Mutating a nanobody against the phosphocarrier protein HPr

The target was HPr from Bacillales: MEKSFKITTAEGLHARPATILVSSVSPFTASVELLYNNKSVNLKSIMGVMAQAVPAGAVVTISANGTDAEELISKVTEVIISQGLGEEC

The starting binder was this nanobody: EVQLQASGGGLVQPGGSLRLSCAASGIISSLDYVSWYRQAPGKQREVVATIFSDGGTIYQDSVEGRFTISRDMAKNTVYLQMNSLKPEDTAVYFCNAFRLRPGIDEYWGQGTQVTVSS

Backbone model:
Amino acid sequence: MEKSFKITTAEGLHARPATILVSSVSPFTASVELLYNNKSVNLKSIMGVMAQAVPAGAVVTISANGTDAEELISKVTEVIISQGLGEEC
Amino acid sequence: EVQLQASGGGLVQPGGSLRLSCAASGIISSLDYVSWYRQAPGKQREVVATIFSDGGTIYQDSVEGRFTISRDMAKNTVYLQMNSLKPEDTAVYFCNAFRLRPGIDEYWGQGTQVTVSS
Repeated sequence: MEKSFKITTAEGLHARPATILVSSVSPFTASVELLYNNKSVNLKSIMGVMAQAVPAGAVVTISANGTDAEELISKVTEVIISQGLGEEC
Repeated sequence: EVQLQASGGGLVQPGGSLRLSCAASGIISSLDYVSWYRQAPGKQREVVATIFSDGGTIYQDSVEGRFTISRDMAKNTVYLQMNSLKPEDTAVYFCNAFRLRPGIDEYWGQGTQVTVSS
């Protein structure tokens, strides 16, 4: 299960946006990755997300695998939009 | 060098309260934010609450309204006030901190056990 987003925060996925994103998915059992620039990181790791250095305007893909993957993708989509982190693309 | 020490765990009945403390030793003034994590038996470690250097906070949905993260700058301590505790809050609780400058440094404390028995 995967979905792509354009990141719209001025600082990209730095500390606060990264923490918001990680917190939204951490309760789920599915494995989840953030794909950017041909690299994937564990989306449950704040350090990993910040190290990706995702800039404003970048397109990222969130990929989840597991029994609750659909719910995870739905939740992270809701959070990205409601918190102003990005747009579906 | 920063070391974190979590304390305040214990056994409590459902509906009860606990306050966890994460005390920093060493130089804490450069920490940019502090998080509480928890890990229940058989589950992955998850982020529960975060407080940023500007005082902003973020909570996991399942604890929002029940848990409050705060800090005391004079004591170099971050607290997690846990109210209305439920059996599903049973876990080992860890504190975690980041220093974002000059590079990104991550610090972890030892865990403190919270048990909510029905």

The site lay mostly on helices of HPr. One stretch supplied Ala15, Arg16, Thr19, Ile20, Val22, Ser23 and Ser26, and another supplied the hydrophobic group of Ile46, Met47, Met50 and Ala51. Helical Lys75 and the loop residues His14, Pro27 and Lys44 completed it. The nanobody met this surface with its framework and all three CDR loops. Numbering runs sequentially along each chain and follows no antibody scheme.

Nothing was measured in a lab: all structures and outcomes here are computed predictions. Each mutant was made from the best design so far, the incumbent, and compared with it. Mutations always refer to the binder.

1. S53R+D54G changed neighbouring positions in CDR2. Ser53 had no steady contact with the target, while Asp54 formed a salt bridge with HPr's Arg16. Following these mutations, the binder was predicted to bind about as tightly as the incumbent, which stayed in place. Neither Arg53 nor Gly54 held a steady contact, and the binder adopted a different pose. That shift makes it hard to say what the salt bridge was worth in the original arrangement.

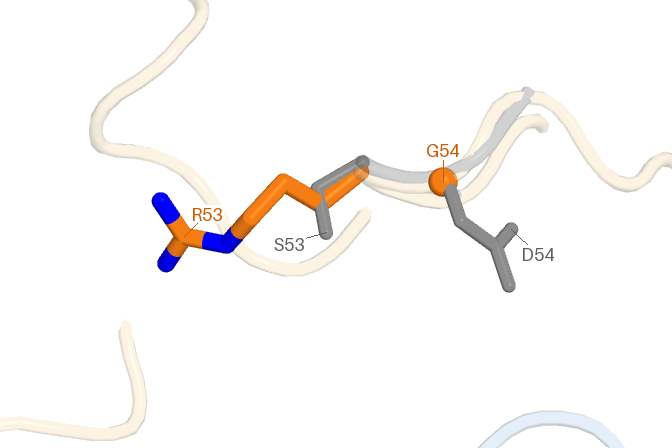
S53R+D54G, with the old binder laid onto the new pose, old side chains in gray and new in orange; target residues, blue in the close-ups, are too distant to be drawn here. Throughout, dashed lines are the polar contacts of just the one model drawn; the text follows the consensus of the predictions, so the two can differ.

2. F52T+I58V made two CDR2 side chains smaller. Phe52 had packed against the target's Arg16 and Thr19, and Ile58 against its Thr19 and Ile20. What the pair produced was far weaker predicted binding. No reliable pose emerged, so there were no new contacts to read. Less hydrophobic surface over this helix was a plausible cause, though the effect could not be divided between the mutations.

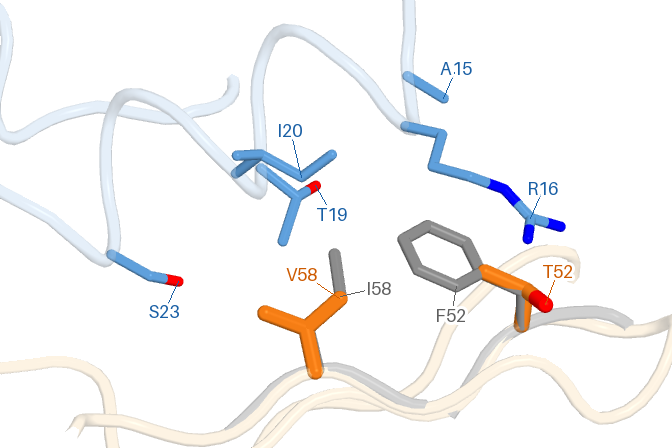
F52T+I58V laid onto the incumbent's pose, near target Ala15, Arg16, Thr19, Ile20 and Ser23.

3. T50S+F52W removed a methyl group from CDR2's Thr50 and enlarged the ring of Phe52. Both had rested on HPr's Thr19, and Phe52 on Arg16 too. The mutations greatly weakened predicted binding, and the complex could not be modelled with confidence. Serine may have left a gap, or tryptophan may have crowded the helix.

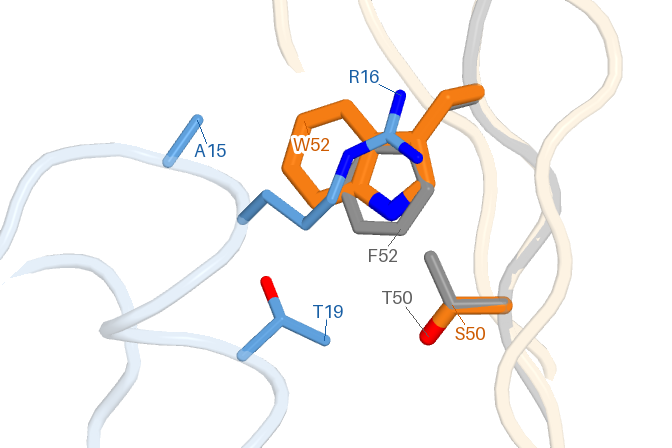
T50S+F52W laid onto the incumbent's pose, near target Ala15, Arg16 and Thr19.

4. F52L replaced only the ring that lay against the target's Arg16 and Thr19. With it included, the binder was expected to underperform the incumbent by a wide margin, and its placement became uncertain. Since leucine is also hydrophobic, shape probably mattered here: a flat ring can lie along an arginine side chain in a way that a branched one cannot.

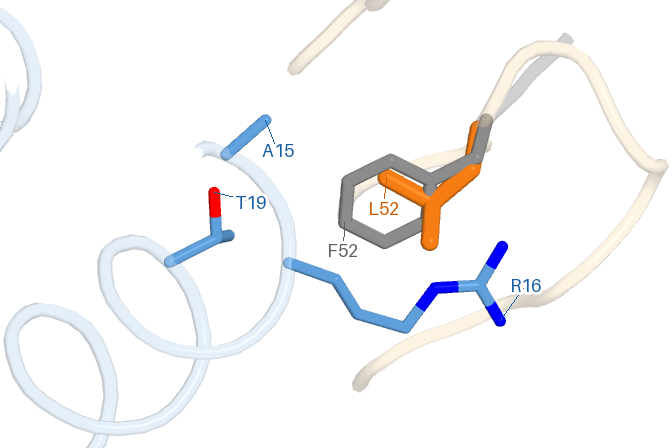
F52L laid onto the incumbent's pose, near target Ala15, Arg16 and Thr19.

5. L100F+I104P altered CDR3, where Leu100 touched HPr's Met50 and Ile104 touched Met47 and Met50. Following the change, the binder was predicted to bind far less tightly, with no dependable pose. Proline restricts the backbone and phenylalanine needs more room than leucine, so either could have disturbed the loop's fit over the methionines.

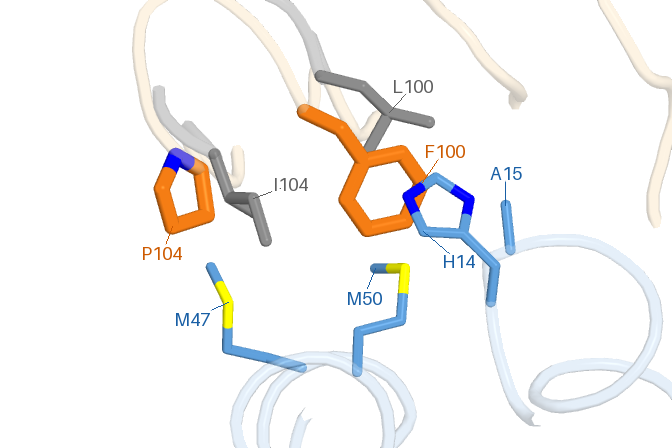
L100F+I104P laid onto the incumbent's pose, near target His14, Ala15, Met47 and Met50.

6. F52Y+D54A added a hydroxyl to the CDR2 ring beside the target's Arg16 and Thr19, and removed the charge that paired with Arg16. The computed result was much weaker binding and no settled binding mode. The first mutant had lost Asp54 without penalty, which cast some suspicion on the tyrosine, but that mutant's different pose limited the comparison.

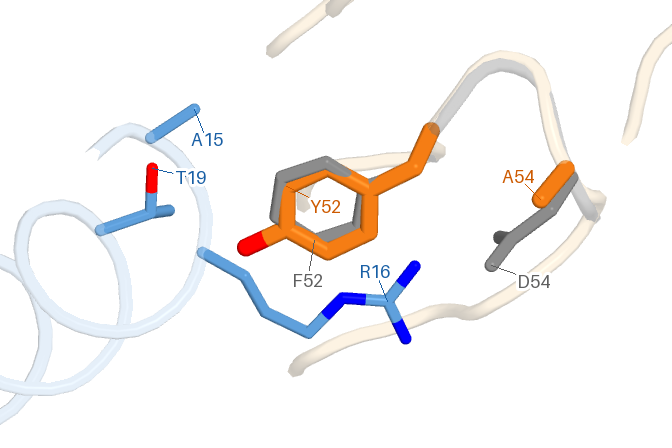
F52Y+D54A laid onto the incumbent's pose, near target Ala15, Arg16 and Thr19.

7. Y33K+F52W changed CDR1's Tyr33, which packed against HPr's Ala15 and Ile46, along with Phe52 over Arg16 and Thr19. The pair sharply weakened predicted binding and left the pose unresolved. A lysine charge would probably sit poorly on that nonpolar patch. However, Trp52 had already appeared in a much weaker mutant, so lysine could not be singled out.

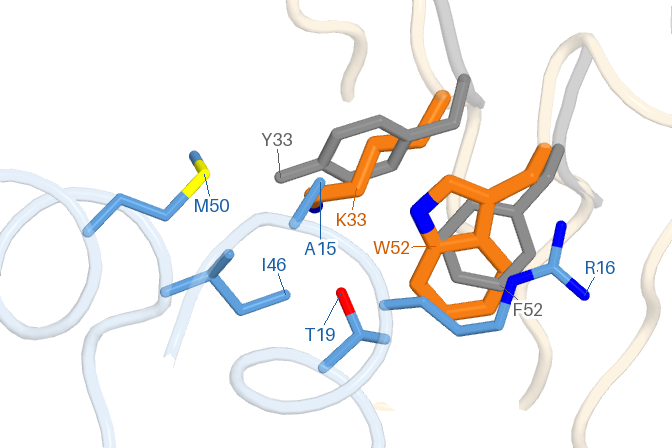
Y33K+F52W laid onto the incumbent's pose, near target Ala15, Arg16, Thr19, Ile46 and Met50.

8. T50H put an imidazole ring where CDR2's small threonine met the target's Thr19. Carrying it, the binder was expected to fall plainly short of the incumbent. No trustworthy pose was obtained, but the likeliest reading was that histidine was too bulky for a position so close to the helix.

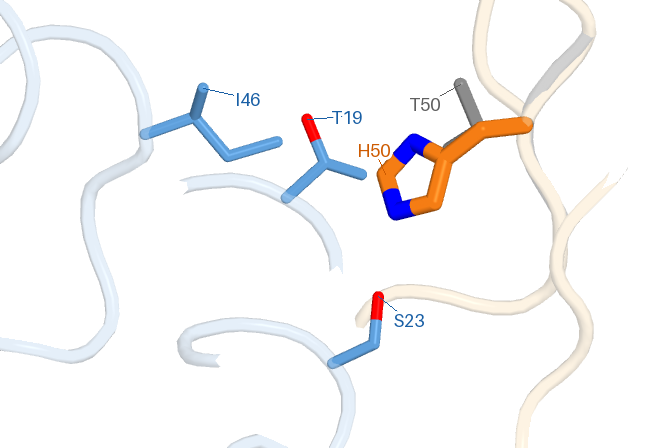
T50H laid onto the incumbent's pose, near target Thr19, Ser23 and Ile46.

9. Y33T shortened the CDR1 side chain that packed against HPr's Ala15 and Ile46. Following this mutation, the binder was predicted to bind far more tightly, and it became the incumbent. Thr33 only grazed the target's Ala15 and Thr19, so new contacts did not explain the gain. Tyrosine may instead have carried a cost, such as holding its hydroxyl against a nonpolar surface.

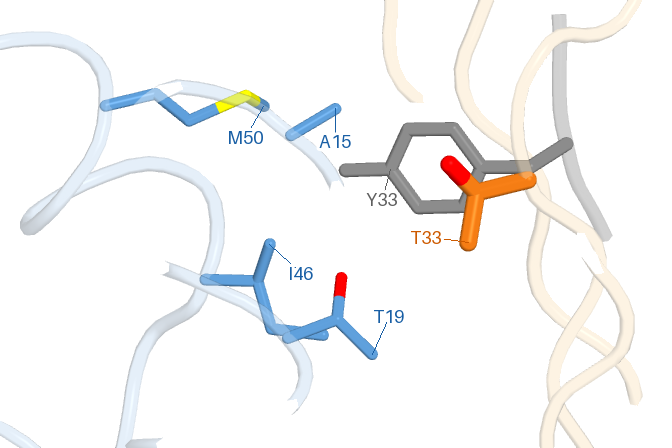
Y33T, with target Ala15, Thr19, Ile46 and Met50.

10. I58V trimmed one carbon from the CDR2 residue lying on the target's Thr19 and Ile20. It produced essentially unaltered predicted binding and was not carried forward. Val58 kept both contacts, suggesting that either branched side chain would serve. In hindsight, this pointed toward F52T as the trouble in the second mutant, although the background now differed.

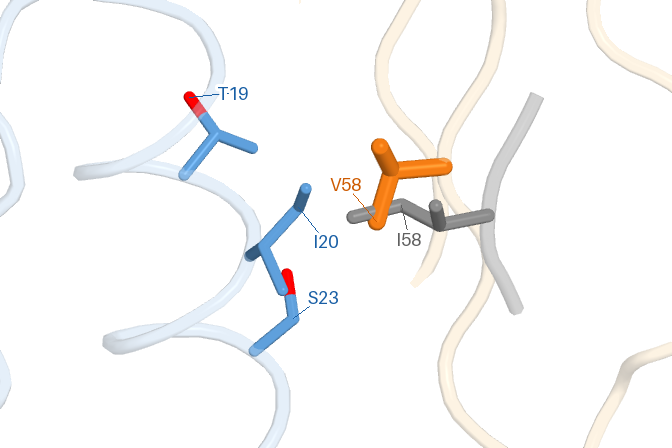
I58V, with target Thr19, Ile20 and Ser23.

11. F98I+I104M reshaped CDR3. Phe98 had covered HPr's Ile46, Met47 and Met50, and Ile104 the two methionines. The pair strengthened predicted binding, and this mutant took over as incumbent. Ile98 kept all three partners, while Met104 touched Met47 and Ala51. Elsewhere, the binder's Gln44 gained a hydrogen bond to the backbone of target Thr29, Phe52 reached Ala15, and Ile58 reached Arg16. A smaller residue at 98 and a more flexible one at 104 may have let the whole binder settle better, but neither was tested alone.

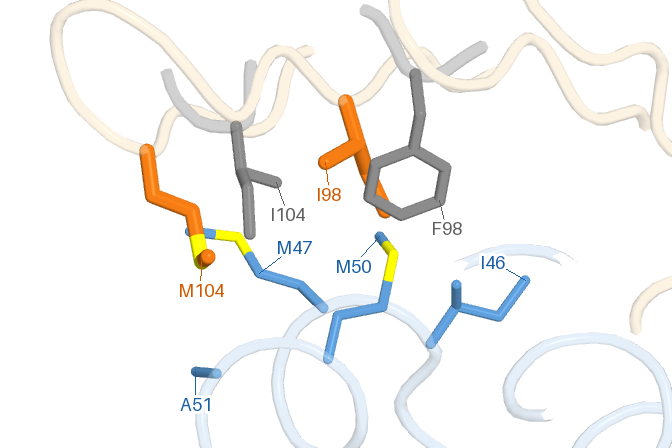
F98I+I104M, with target Ile46, Met47, Met50 and Ala51.

12. F52R+G56W changed CDR2, where Phe52 now packed against the target's Ala15, Arg16 and Thr19, and Gly56 just brushed Arg16. With both included, the binder was expected to trail the incumbent badly, and it had no convincing pose. Arg52 would have set a positive charge beside HPr's Arg16, while Trp56 added great bulk where there had been no side chain. Either could have been responsible.

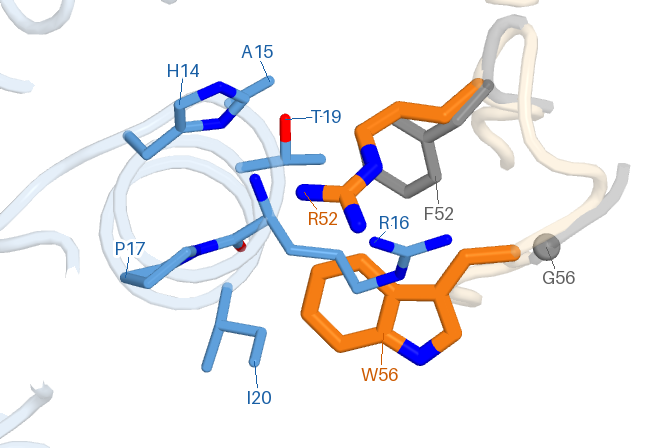
F52R+G56W laid onto the incumbent's pose, near target His14, Ala15, Arg16, Pro17, Thr19 and Ile20.

13. T33W+E106I replaced CDR1's Thr33, in slight contact with HPr's Ala15, and CDR3's Glu106, which lay against Met47. Following these mutations, predicted binding was far weaker and the docking was unreliable. Both added hydrophobic surface near a hydrophobic patch, but that helps only if the shapes fit. Tryptophan may have been too large, or the loop may have needed its glutamate.

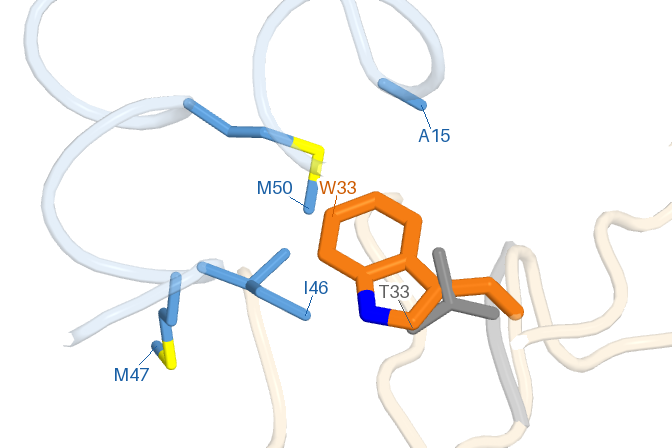
T33W from this pair, laid onto the incumbent's pose, near target Ala15, Ile46, Met47 and Met50.

14. T33F+I58V changed Thr33, still barely reaching the target's Ala15, and Ile58, which packed against Arg16, Thr19 and Ile20. The pair produced tighter predicted binding and gave a new incumbent. Phe33 packed against Ala15, Ile46 and Met50, while Val58 kept Thr19 and Ile20. The binder's Gln44 lost its bond to target Thr29, and Ile98 lost contact with Met50. Because I58V alone had been neutral in an earlier background, Phe33 was the likelier source of the gain, apparently filling the patch without tyrosine's hydroxyl.

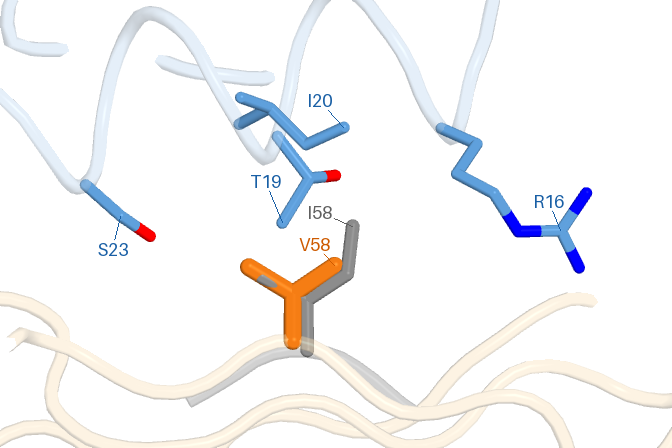
I58V from this pair, with target Arg16, Thr19, Ile20 and Ser23.

15. D54Y+L100Q replaced the CDR2 aspartate paired with HPr's Arg16 and the CDR3 leucine on Met50. The mutations greatly weakened predicted binding. Tyr54 only skimmed Arg16, and Gln100 stayed against Met50. The binder gained hydrogen bonds from Gln44 to the backbone of target Thr29 and from its Thr57 backbone to Arg16, and Val58 also reached Arg16. These additions presumably could not offset the lost salt bridge, the polar amide against a methionine, or both.

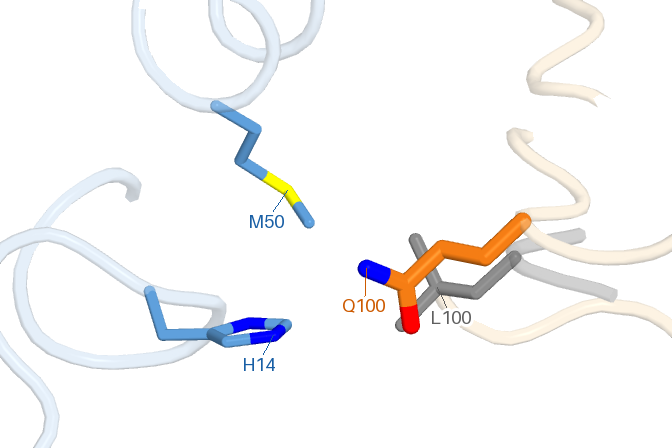
L100Q from this pair, with target His14 and Met50.

16. F33Y+M104I restored two starting residues. Phe33 had packed against the target's Ala15, Ile46 and Met50, and Met104 against Met47, Met50 and Ala51. With these reversions, the binder was expected to underperform the incumbent by far. Tyr33 lost Ile46 and Ile104 kept only Met47, although Ile98 regained Met50 and Gln44 again bonded to the backbone of target Thr29. The result fitted the idea of a costly hydroxyl at 33, but the shorter reach at 104 could also have contributed.

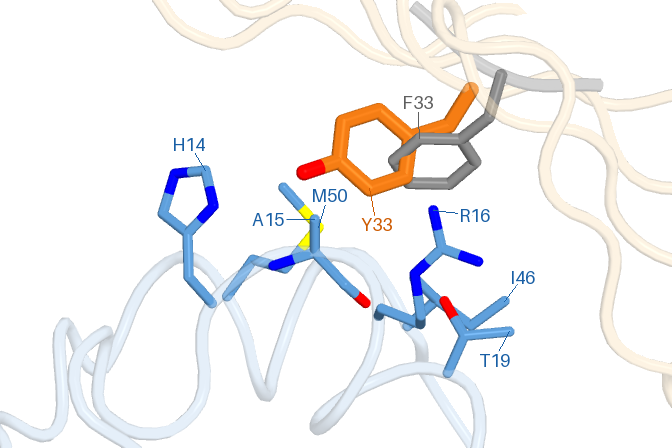
F33Y from this pair, with target His14, Ala15, Arg16, Thr19, Ile46 and Met50.

The best design overall was the fourteenth mutant, which differed from the start by Y33F+I58V+F98I+I104M. It had a confidently modelled interface and was predicted to bind far more tightly than the starting nanobody.

Its sequence was: EVQLQASGGGLVQPGGSLRLSCAASGIISSLDFVSWYRQAPGKQREVVATIFSDGGTVYQDSVEGRFTISRDMAKNTVYLQMNSLKPEDTAVYFCNAIRLRPGMDEYWGQGTQVTVSS

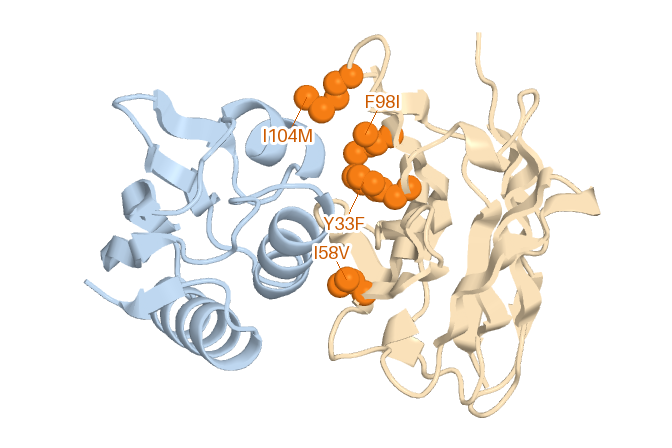
The whole final complex, with HPr in pale blue, the binder in pale orange and the side chains that differ from the start as orange spheres.

Against HPr's Ala15, Arg16 and Thr19, the predictions favored phenylalanine at binder position 52. Every mutant that replaced it fared far worse, though only leucine was tested alone. Nearby, they favored a small threonine at 50, accepted valine or isoleucine at 58, and gave tentative support to Asp54 opposite Arg16. Over the target's Ile46, Met47, Met50 and Ala51, they favored well-fitted nonpolar side chains: Phe33, Leu100, and Ile98 together with Met104. The binder's framework supplied further contacts that were never varied, including Gln44 to target Lys44, the Val47 backbone to Ser26, and Asp61 to Lys75.

The clearest things to avoid were tyrosine at 33, histidine at 50 and loss of Phe52. With less certainty, because these changes came in pairs, the predictions also disfavored lysine or tryptophan at 33, phenylalanine or glutamine at 100, and proline at 104.